Researcher: The target is the toxin Doc from Streptomyces, or possibly one domain of it, and the binder is an 81-residue minibinder.

Target sequence: MTCVYLSAEDVVGIARSARGHALLVHDLGLVAEAAYRPSSAHSGKDVYPSVVEKAAALLQSLAYRRPFVDRNKRTAWLSCVTFLAMNGVQLRPDIDAAERLVVAVATGETDEVEVIARGLRELISSDVS

Starting binder: MTKEEMKEILKELEEEVEEEAKKKLGGEDDEQKKQFERWILVAKEMYDNKYVFTGEITEEQLEEIMKVLRRLAKKLIKLFD

Computed backbone of the complex, before any changes:
Amino acid sequence: MTCVYLSAEDVVGIARSARGHALLVHDLGLVAEAAYRPSSAHSGKDVYPSVVEKAAALLQSLAYRRPFVDRNKRTAWLSCVTFLAMNGVQLRPDIDAAERLVVAVATGETDEVEVIARGLRELISSDVS
Amino acid sequence: MTKEEMKEILKELEEEVEEEAKKKLGGEDDEQKKQFERWILVAKEMYDNKYVFTGEITEEQLEEIMKVLRRLAKKLIKLFD
């Protein structure tokens, strides 16, 4: 089963959904790069081989590089969880954990995709209610 | 708008997407059901993510959410030309 990716247009639409008024894009090239990064390949091999690592790369590219004038953290998170859901991965709704992870990524405190992916894996839902 | 009004509008979209998926994928296909269920999870994130949406969703936000959801339905379930 192939992975389903978000386009730059999808990310912009997600940003507009999260903001609720006119969106200001600082650098559309950075949006395009963020949307592309999860599908990056070297010599025919995915740079980010799992869905969760791909989501971590997307989250990092949006939260850290800040392609929009504002709401980059919210856009990054919504893009990340949307990407995961499209590929069959659901996170539990832990607001505090989401904030801690996104802030750590946005500030560069957590700057490795593998570490970010580990944080996301800890949030994967086990739906027992 | 209220969450109840928003849910009614989104329920109509869910029904539309489900009907179009059935037409395109030939009915009781297990892959169709899986892709539709994934789209349902996407929809819930797009309007009810608790970190991102802390208050009522405006009509402007709902319009953008609907555009994204239709585009992702096309991508995920291959609906709408």

What does the site look like?

Modeller: It is mostly helical. Target residues I14, L78, V81, T82, A85 and M86 form a largely nonpolar surface, with E9, D10 and S17 to one side and R74, W77 and I95 to another. The binder covers it with its second and third helices and the loop between them. All structures and binding changes here are computed predictions, not measurements.

Researcher: In the binder's loop, Y51 packs against target R74, W77, A98 and E99, and V52 against target A18, R74 and L78. Good or bad for predicted binding: Y51→K with V52→A?

Modeller: Bad, by a wide margin. K51 finds no stable partner, and A52 touches target I95 instead. Losing both the aromatic ring and the branched side chain probably unseats the loop.

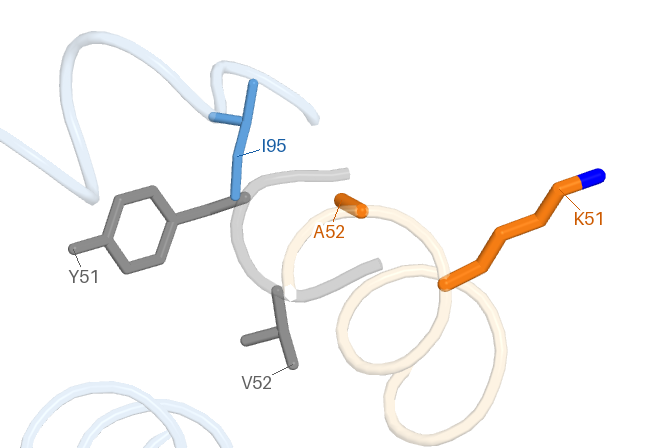
Y51→K and V52→A near target I95, with the old binder laid onto the new pose; old side chains are gray, new ones orange and target residues blue. The close-ups each come from a single predicted structure, whose polar contacts are dashed; the description keeps to bonds found in a majority of the models.

Researcher: Binder K75 touches target V4, hydrogen-bonds to the Y5 backbone and forms a salt bridge with D10. Could K75→D, with Y51→R replacing that same tyrosine, cost the binder some grip?

Modeller: Yes, the predicted grip loosens sharply, and the binder cannot be placed with confidence. Charge repulsion is plausible at both spots: aspartate would face target D10, and arginine target R74.

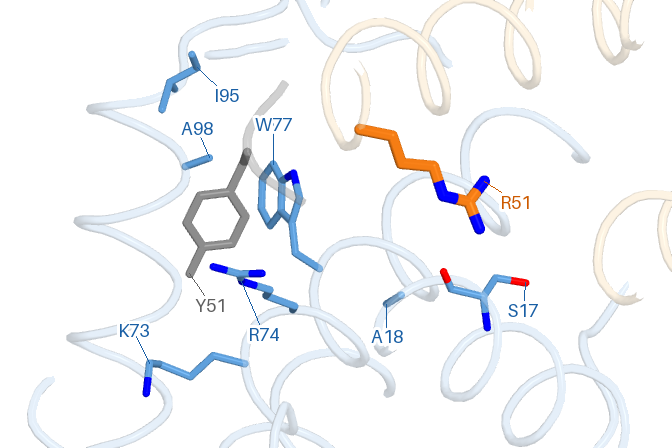
Y51→R laid onto the earlier pose, near target R74, W77, I95 and A98.

Researcher: Next are N49→D and V52→I. N49 grazes target W77, L78 and V81, while V52 rests on target A18, R74 and L78. Is my colleague right that this design binds more poorly than the parent sequence?

Modeller: Yes, far more poorly in the prediction. Both positions keep their neighbors, but binder M46, Y51 and F53 lose target I14, R74 and L78, respectively. Extra bulk, or a charge beside nonpolar residues, may shift the loop.

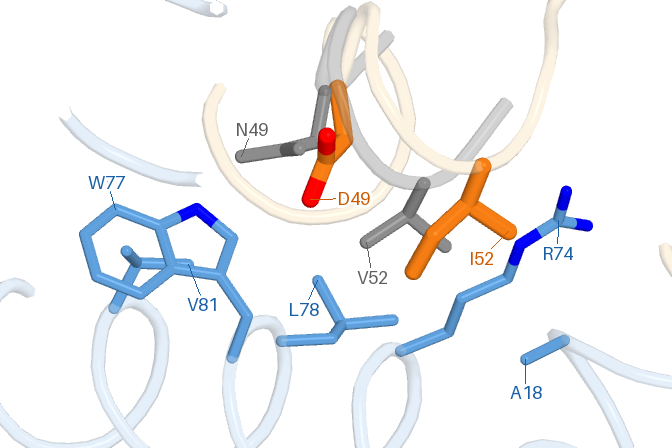
V52→I and N49→D with target A18, R74, W77, L78 and V81.

Researcher: Binder R38 hydrogen-bonds to the target M86 backbone and lies against N87 and G88. Binder F53 packs on target S17 and L78. How do R38→N and F53→L alter the interaction?

Modeller: It is predicted to be greatly diminished. N38 keeps the hydrogen bond and touches M86 but no longer reaches N87 or G88, and L53 only brushes S17. The smaller side chains probably cover too little surface.

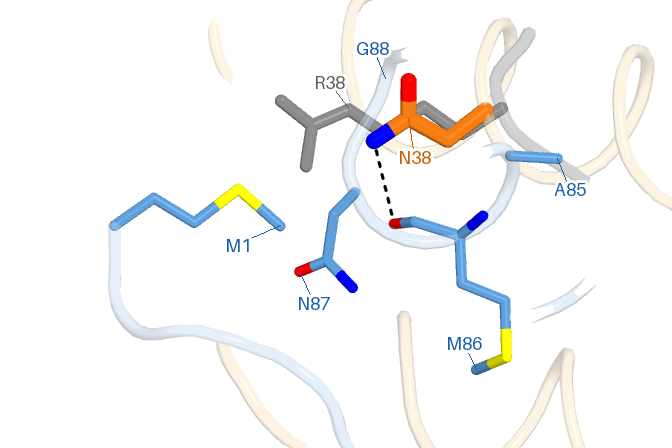
R38→N beside target A85, M86, N87 and G88.

Researcher: In the binder's second helix, L41 skims target A85 and Q90, and V42 sits against target A85 and M86. Verdict on L41→F with V42→G?

Modeller: Strongly detrimental to predicted binding. Neither new residue holds a contact, and binder R38 and M46 lose some packing. Glycine may destabilize the helix, or the phenylalanine may not fit.

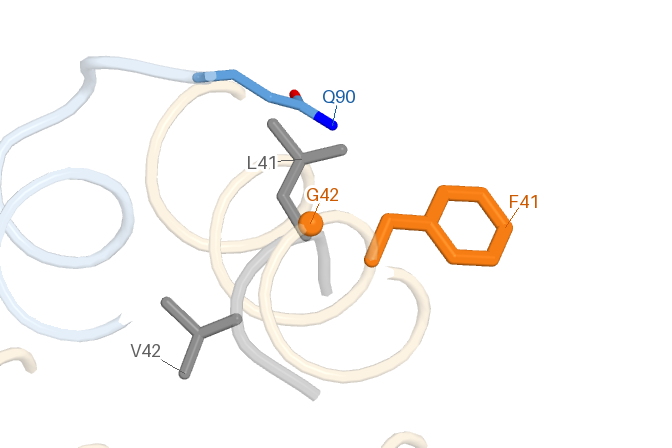
V42→G and L41→F near target Q90, with the old binder laid onto the new pose.

Researcher: Binder M46 packs against target I14 and L78, and N49 lies at the fringe of target W77, L78 and V81. Which way do M46→A and N49→T shift affinity?

Modeller: Downward; predicted affinity drops steeply, and no reliable pose emerges. Alanine would probably leave a gap where methionine fills nonpolar space, though the threonine may contribute too.

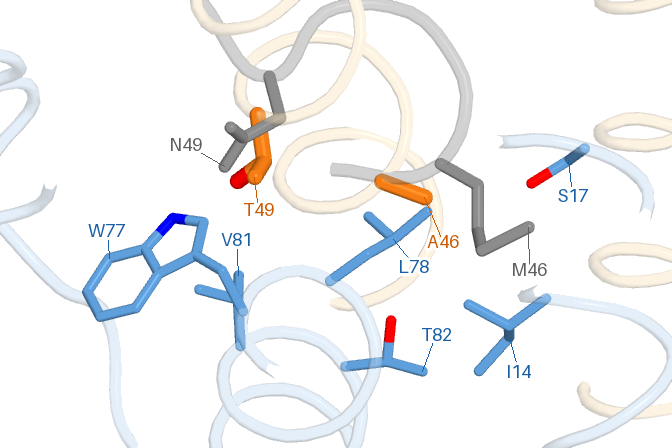
M46→A and N49→T with target I14, W77, L78, V81 and T82.

Researcher: Binder E45 touches target V81, and V68, in the third helix, touches target G13 and I14. Good or bad: E45→A with V68→I?

Modeller: Bad for predicted binding. A45 still meets V81 and I68 adds target D10, but binder Q61 moves its hydrogen bond from the target S17 backbone to that of A18, and binder M46 loses I14. The larger isoleucine may nudge the helix out of position.

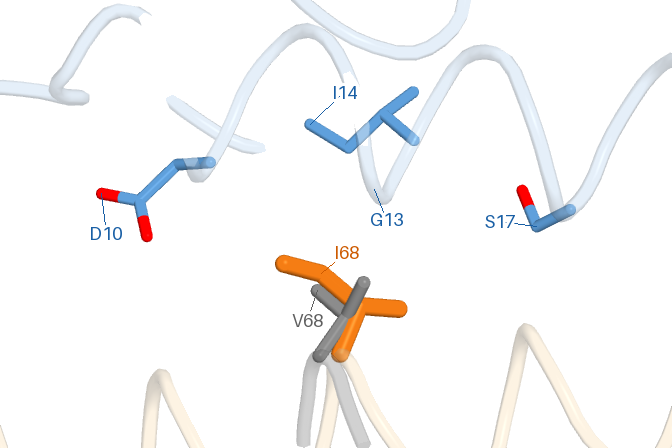
V68→I against target D10, G13, I14 and S17.

Researcher: Binder Q35 has no lasting contact, while V42 packs against target A85 and M86. Could Q35→A with V42→A cost the binder some grip?

Modeller: No, the predicted grip tightens, and this design becomes the parent sequence. A35 touches target M1, and A42 keeps M86. Binder R38 gains packing on target M86, M46 on T82, and L79 on M1. Alanine favors helices and may let this one settle closer, though neither edit can take sole credit.

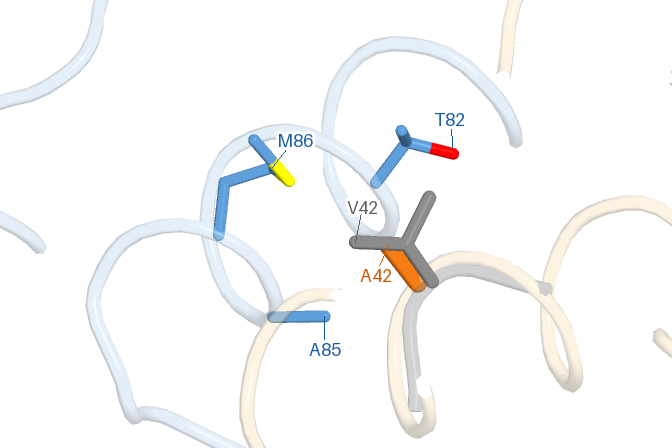
V42→A facing target T82, A85 and M86.

Researcher: Now A42 rests on target M86, and L41 lightly touches target A85 and Q90. My colleague thinks L41→I with A42→S binds more poorly than the parent sequence. Your opinion?

Modeller: The prediction agrees, and the loss is large. I41 packs against Q90, but S42 only grazes target T82, A85 and M86. A hydroxyl may suit this nonpolar spot poorly, and both replacements are weaker helix formers.

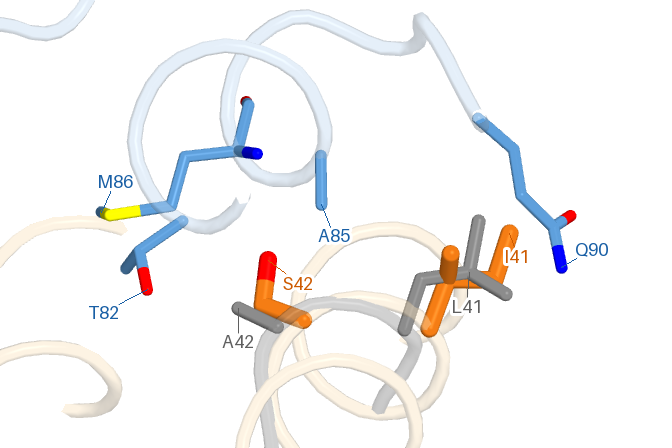
A42→S and L41→I with target T82, A85, M86 and Q90.

Researcher: In the binder's third helix, E60 just brushes target G20, and L72 packs against target M86. How do E60→D and L72→F alter the interaction?

Modeller: The modelled interaction is enhanced, and both edits enter the parent sequence. D60 has no persistent contact, whereas F72 spans target L6, D10, T82 and M86. The binder's V52 backbone also gains a hydrogen bond to target R74. The ring plausibly fills space that leucine leaves empty, though the edits come together.

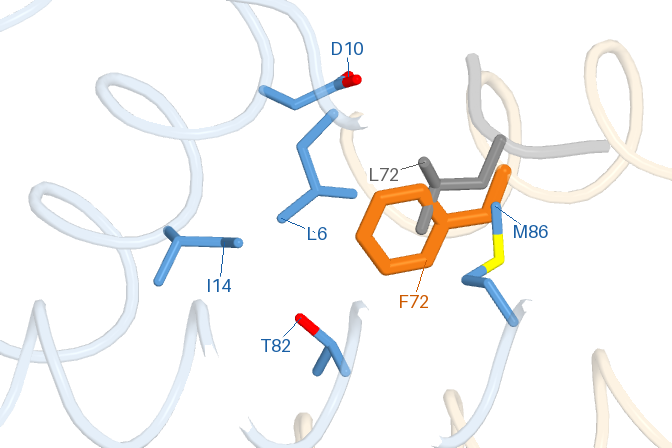
L72→F among target L6, D10, I14, T82 and M86.

Researcher: Take F72, with those contacts, and E45, which lies against target V81. Verdict on E45→Q with F72→L?

Modeller: Detrimental, as predicted against the parent sequence. Q45 keeps V81, but L72 reaches only M86, and the binder's I65 backbone loses its hydrogen bond to target S17. Lost ring packing is a likely cause, although removing the charge at 45 could also matter.

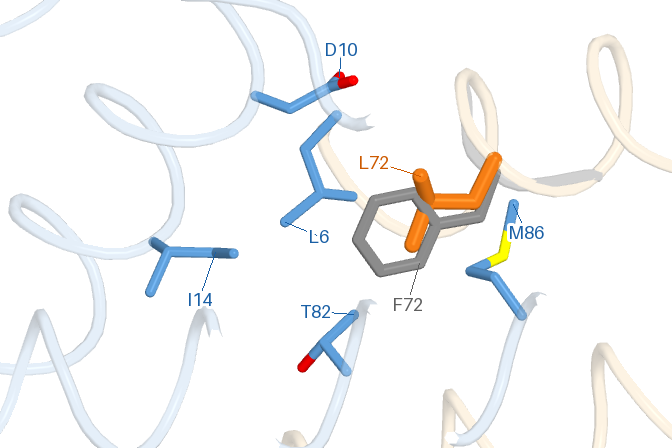
F72→L with target L6, D10, I14, T82 and M86.

Researcher: Binder V52 packs against target A18, R74 and L78, and its backbone bonds to R74. Which way does affinity move if V52→A accompanies F72→L, which removes the ring from target L6, D10, T82 and M86?

Modeller: Downward; affinity likely drops. A52 retains only L78 and loses the hydrogen bond, while L72 again touches only M86. Both edits probably leave space unfilled, and both leucine reversions fit a preference for phenylalanine at 72.

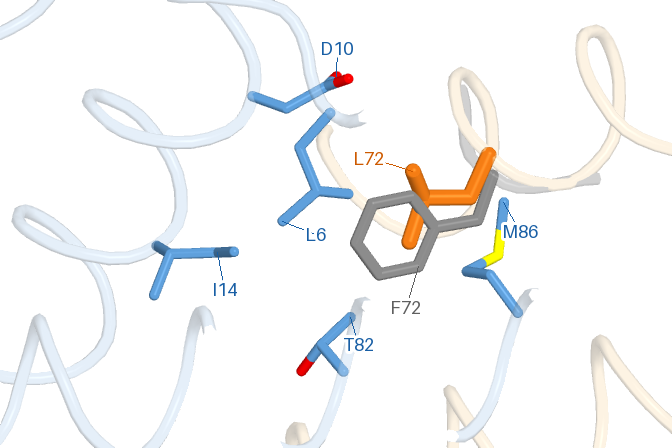
F72→L near target L6, D10, T82 and M86.

Researcher: Binder E64 lies against target R16 and S17, and N49 skirts target W77, L78 and V81. Good or bad: N49→T with E64→Q?

Modeller: Bad, according to the prediction. Both keep their neighbors, but binder Y51 loses target A98, and I65 loses its backbone bond to target S17. Neutralizing E64 may remove an attraction to R16, although the local contacts do not explain the drop.

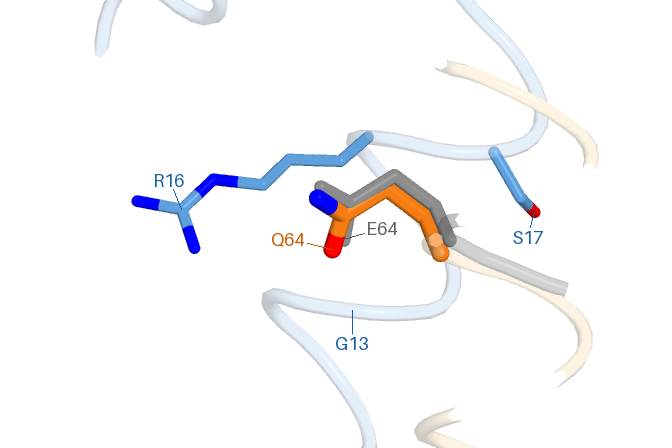
E64→Q beside target G13, R16 and S17.

Researcher: Binder K34 makes glancing contact with target M1, and I65 supplies that backbone hydrogen bond to target S17. Could K34→E with I65→L cost some grip?

Modeller: Yes, the predicted grip loosens greatly. E34 holds no contact, L65 only grazes S17, and binder Q61 leaves target G20, while binder D60 picks up target H21. Leucine's different branching may change how the third helix sits.

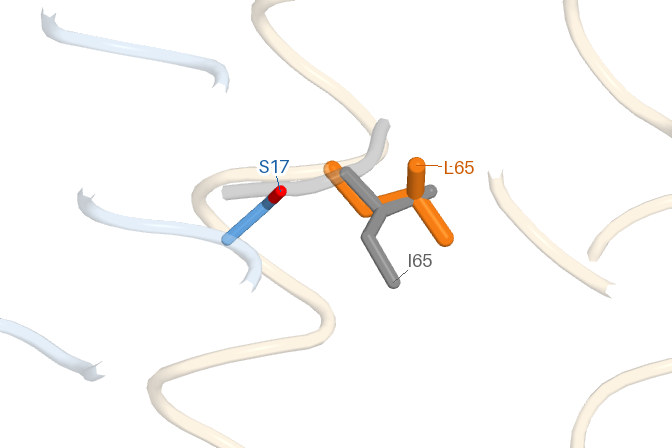
I65→L next to target S17.

Researcher: Binder Q61 hydrogen-bonds to the target S17 backbone and packs against G20, while E37 has no regular partner. Is it true, as my colleague thinks, that E37→W with Q61→F binds more poorly?

Modeller: Yes, much more poorly in the model, which leaves the pose uncertain. Phenylalanine cannot supply glutamine's side-chain hydrogen bond, which may be the reason, though the bulky tryptophan could also interfere.

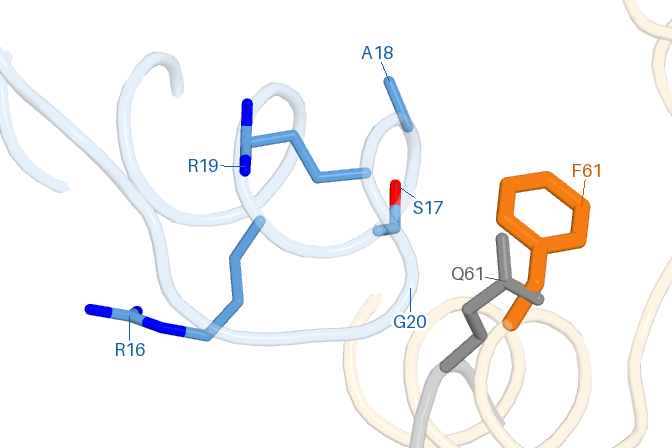
Q61→F near target R16, S17, A18, R19 and G20.

Researcher: Binder R71 forms salt bridges with target E9 and D10, and F72 nestles among target L6, D10, T82 and M86. How do R71→H and F72→Y alter the interaction?

Modeller: The predicted interaction is severely diminished, with no trustworthy pose. Histidine is shorter and mostly neutral, so the salt bridges would probably go, and tyrosine may force a hydroxyl into a tight space.

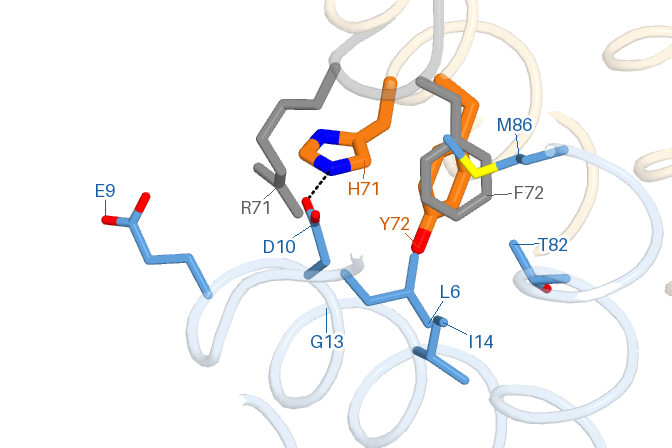
F72→Y and R71→H with target L6, E9, D10, T82 and M86.

Researcher: Binder R38 now lies along target M86, N87 and G88, and Q61 still engages target S17 and G20. Verdict on R38→T with Q61→L?

Modeller: Very detrimental in the prediction, and the binder's placement is again in doubt. Threonine lacks arginine's reach and leucine lacks glutamine's amide, so either could be responsible.

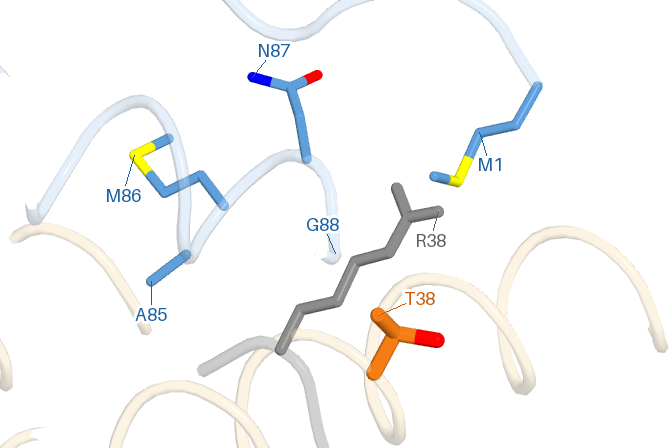
R38→T near target A85, M86, N87 and G88.

Researcher: In the binder's loop, K50 touches target I95. Which way does affinity shift with K50→G plus Q61→R, which replaces the glutamine bonded to the target S17 backbone?

Modeller: Downward; predicted affinity falls a long way. R61 packs against target S17, R19 and G20, but its hydrogen bond goes to the R19 backbone. G50 only brushes target L78, and binder E45, M46 and Y51 each lose packing. Glycine may slacken the loop, while arginine may be too long to reproduce glutamine's bond. The parent sequence stands.

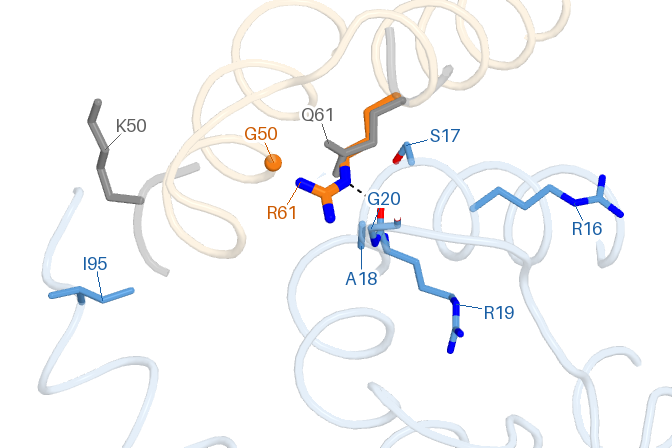
Q61→R and K50→G with target S17, R19, G20 and I95.

Researcher: Which design is best overall?

Modeller: The one carrying Q35→A, V42→A, E60→D and L72→F. It is predicted to bind better than the start, with a confidently modelled interface.

Final binder: MTKEEMKEILKELEEEVEEEAKKKLGGEDDEQKKAFERWILAAKEMYDNKYVFTGEITEDQLEEIMKVLRRFAKKLIKLFD

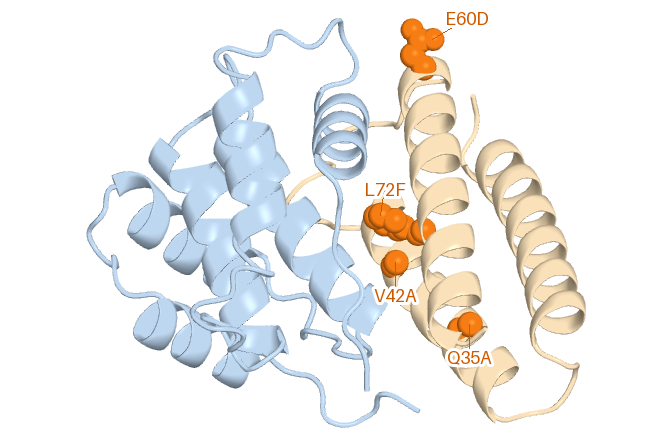
The whole final complex, with the target pale blue, the binder pale orange and side chains that differ from the start as orange spheres.

Researcher: What does this target want from a binder?

Modeller: Since the edits come in pairs, each preference is an inference. Over the nonpolar center, the predictions favor a small alanine at binder position 42 against target M86, methionine at 46 against target I14, L78 and T82, and phenylalanine at 72 between target L6 and M86. In the binder's loop, they favor aromatic Y51 against target R74 and W77, with V52 and F53 covering target L78.

Around the rim, they favor positive residues at binder 71 and 75 facing the target's acidic E9 and D10, a long arginine at 38 along target M86 to G88, and Q61 and I65 to preserve the hydrogen bonds with target S17.

They disfavor shrinking the side chains at binder 38, 46, 52, 53 or 72, removing the positive charges at 71 and 75, putting a positive charge at 51, and introducing glycine at 42 or 50. Even conservative swaps at 41, 49, 52, 65 and 68 appear only in designs predicted to bind worse, so shape seems to matter as much as chemical class.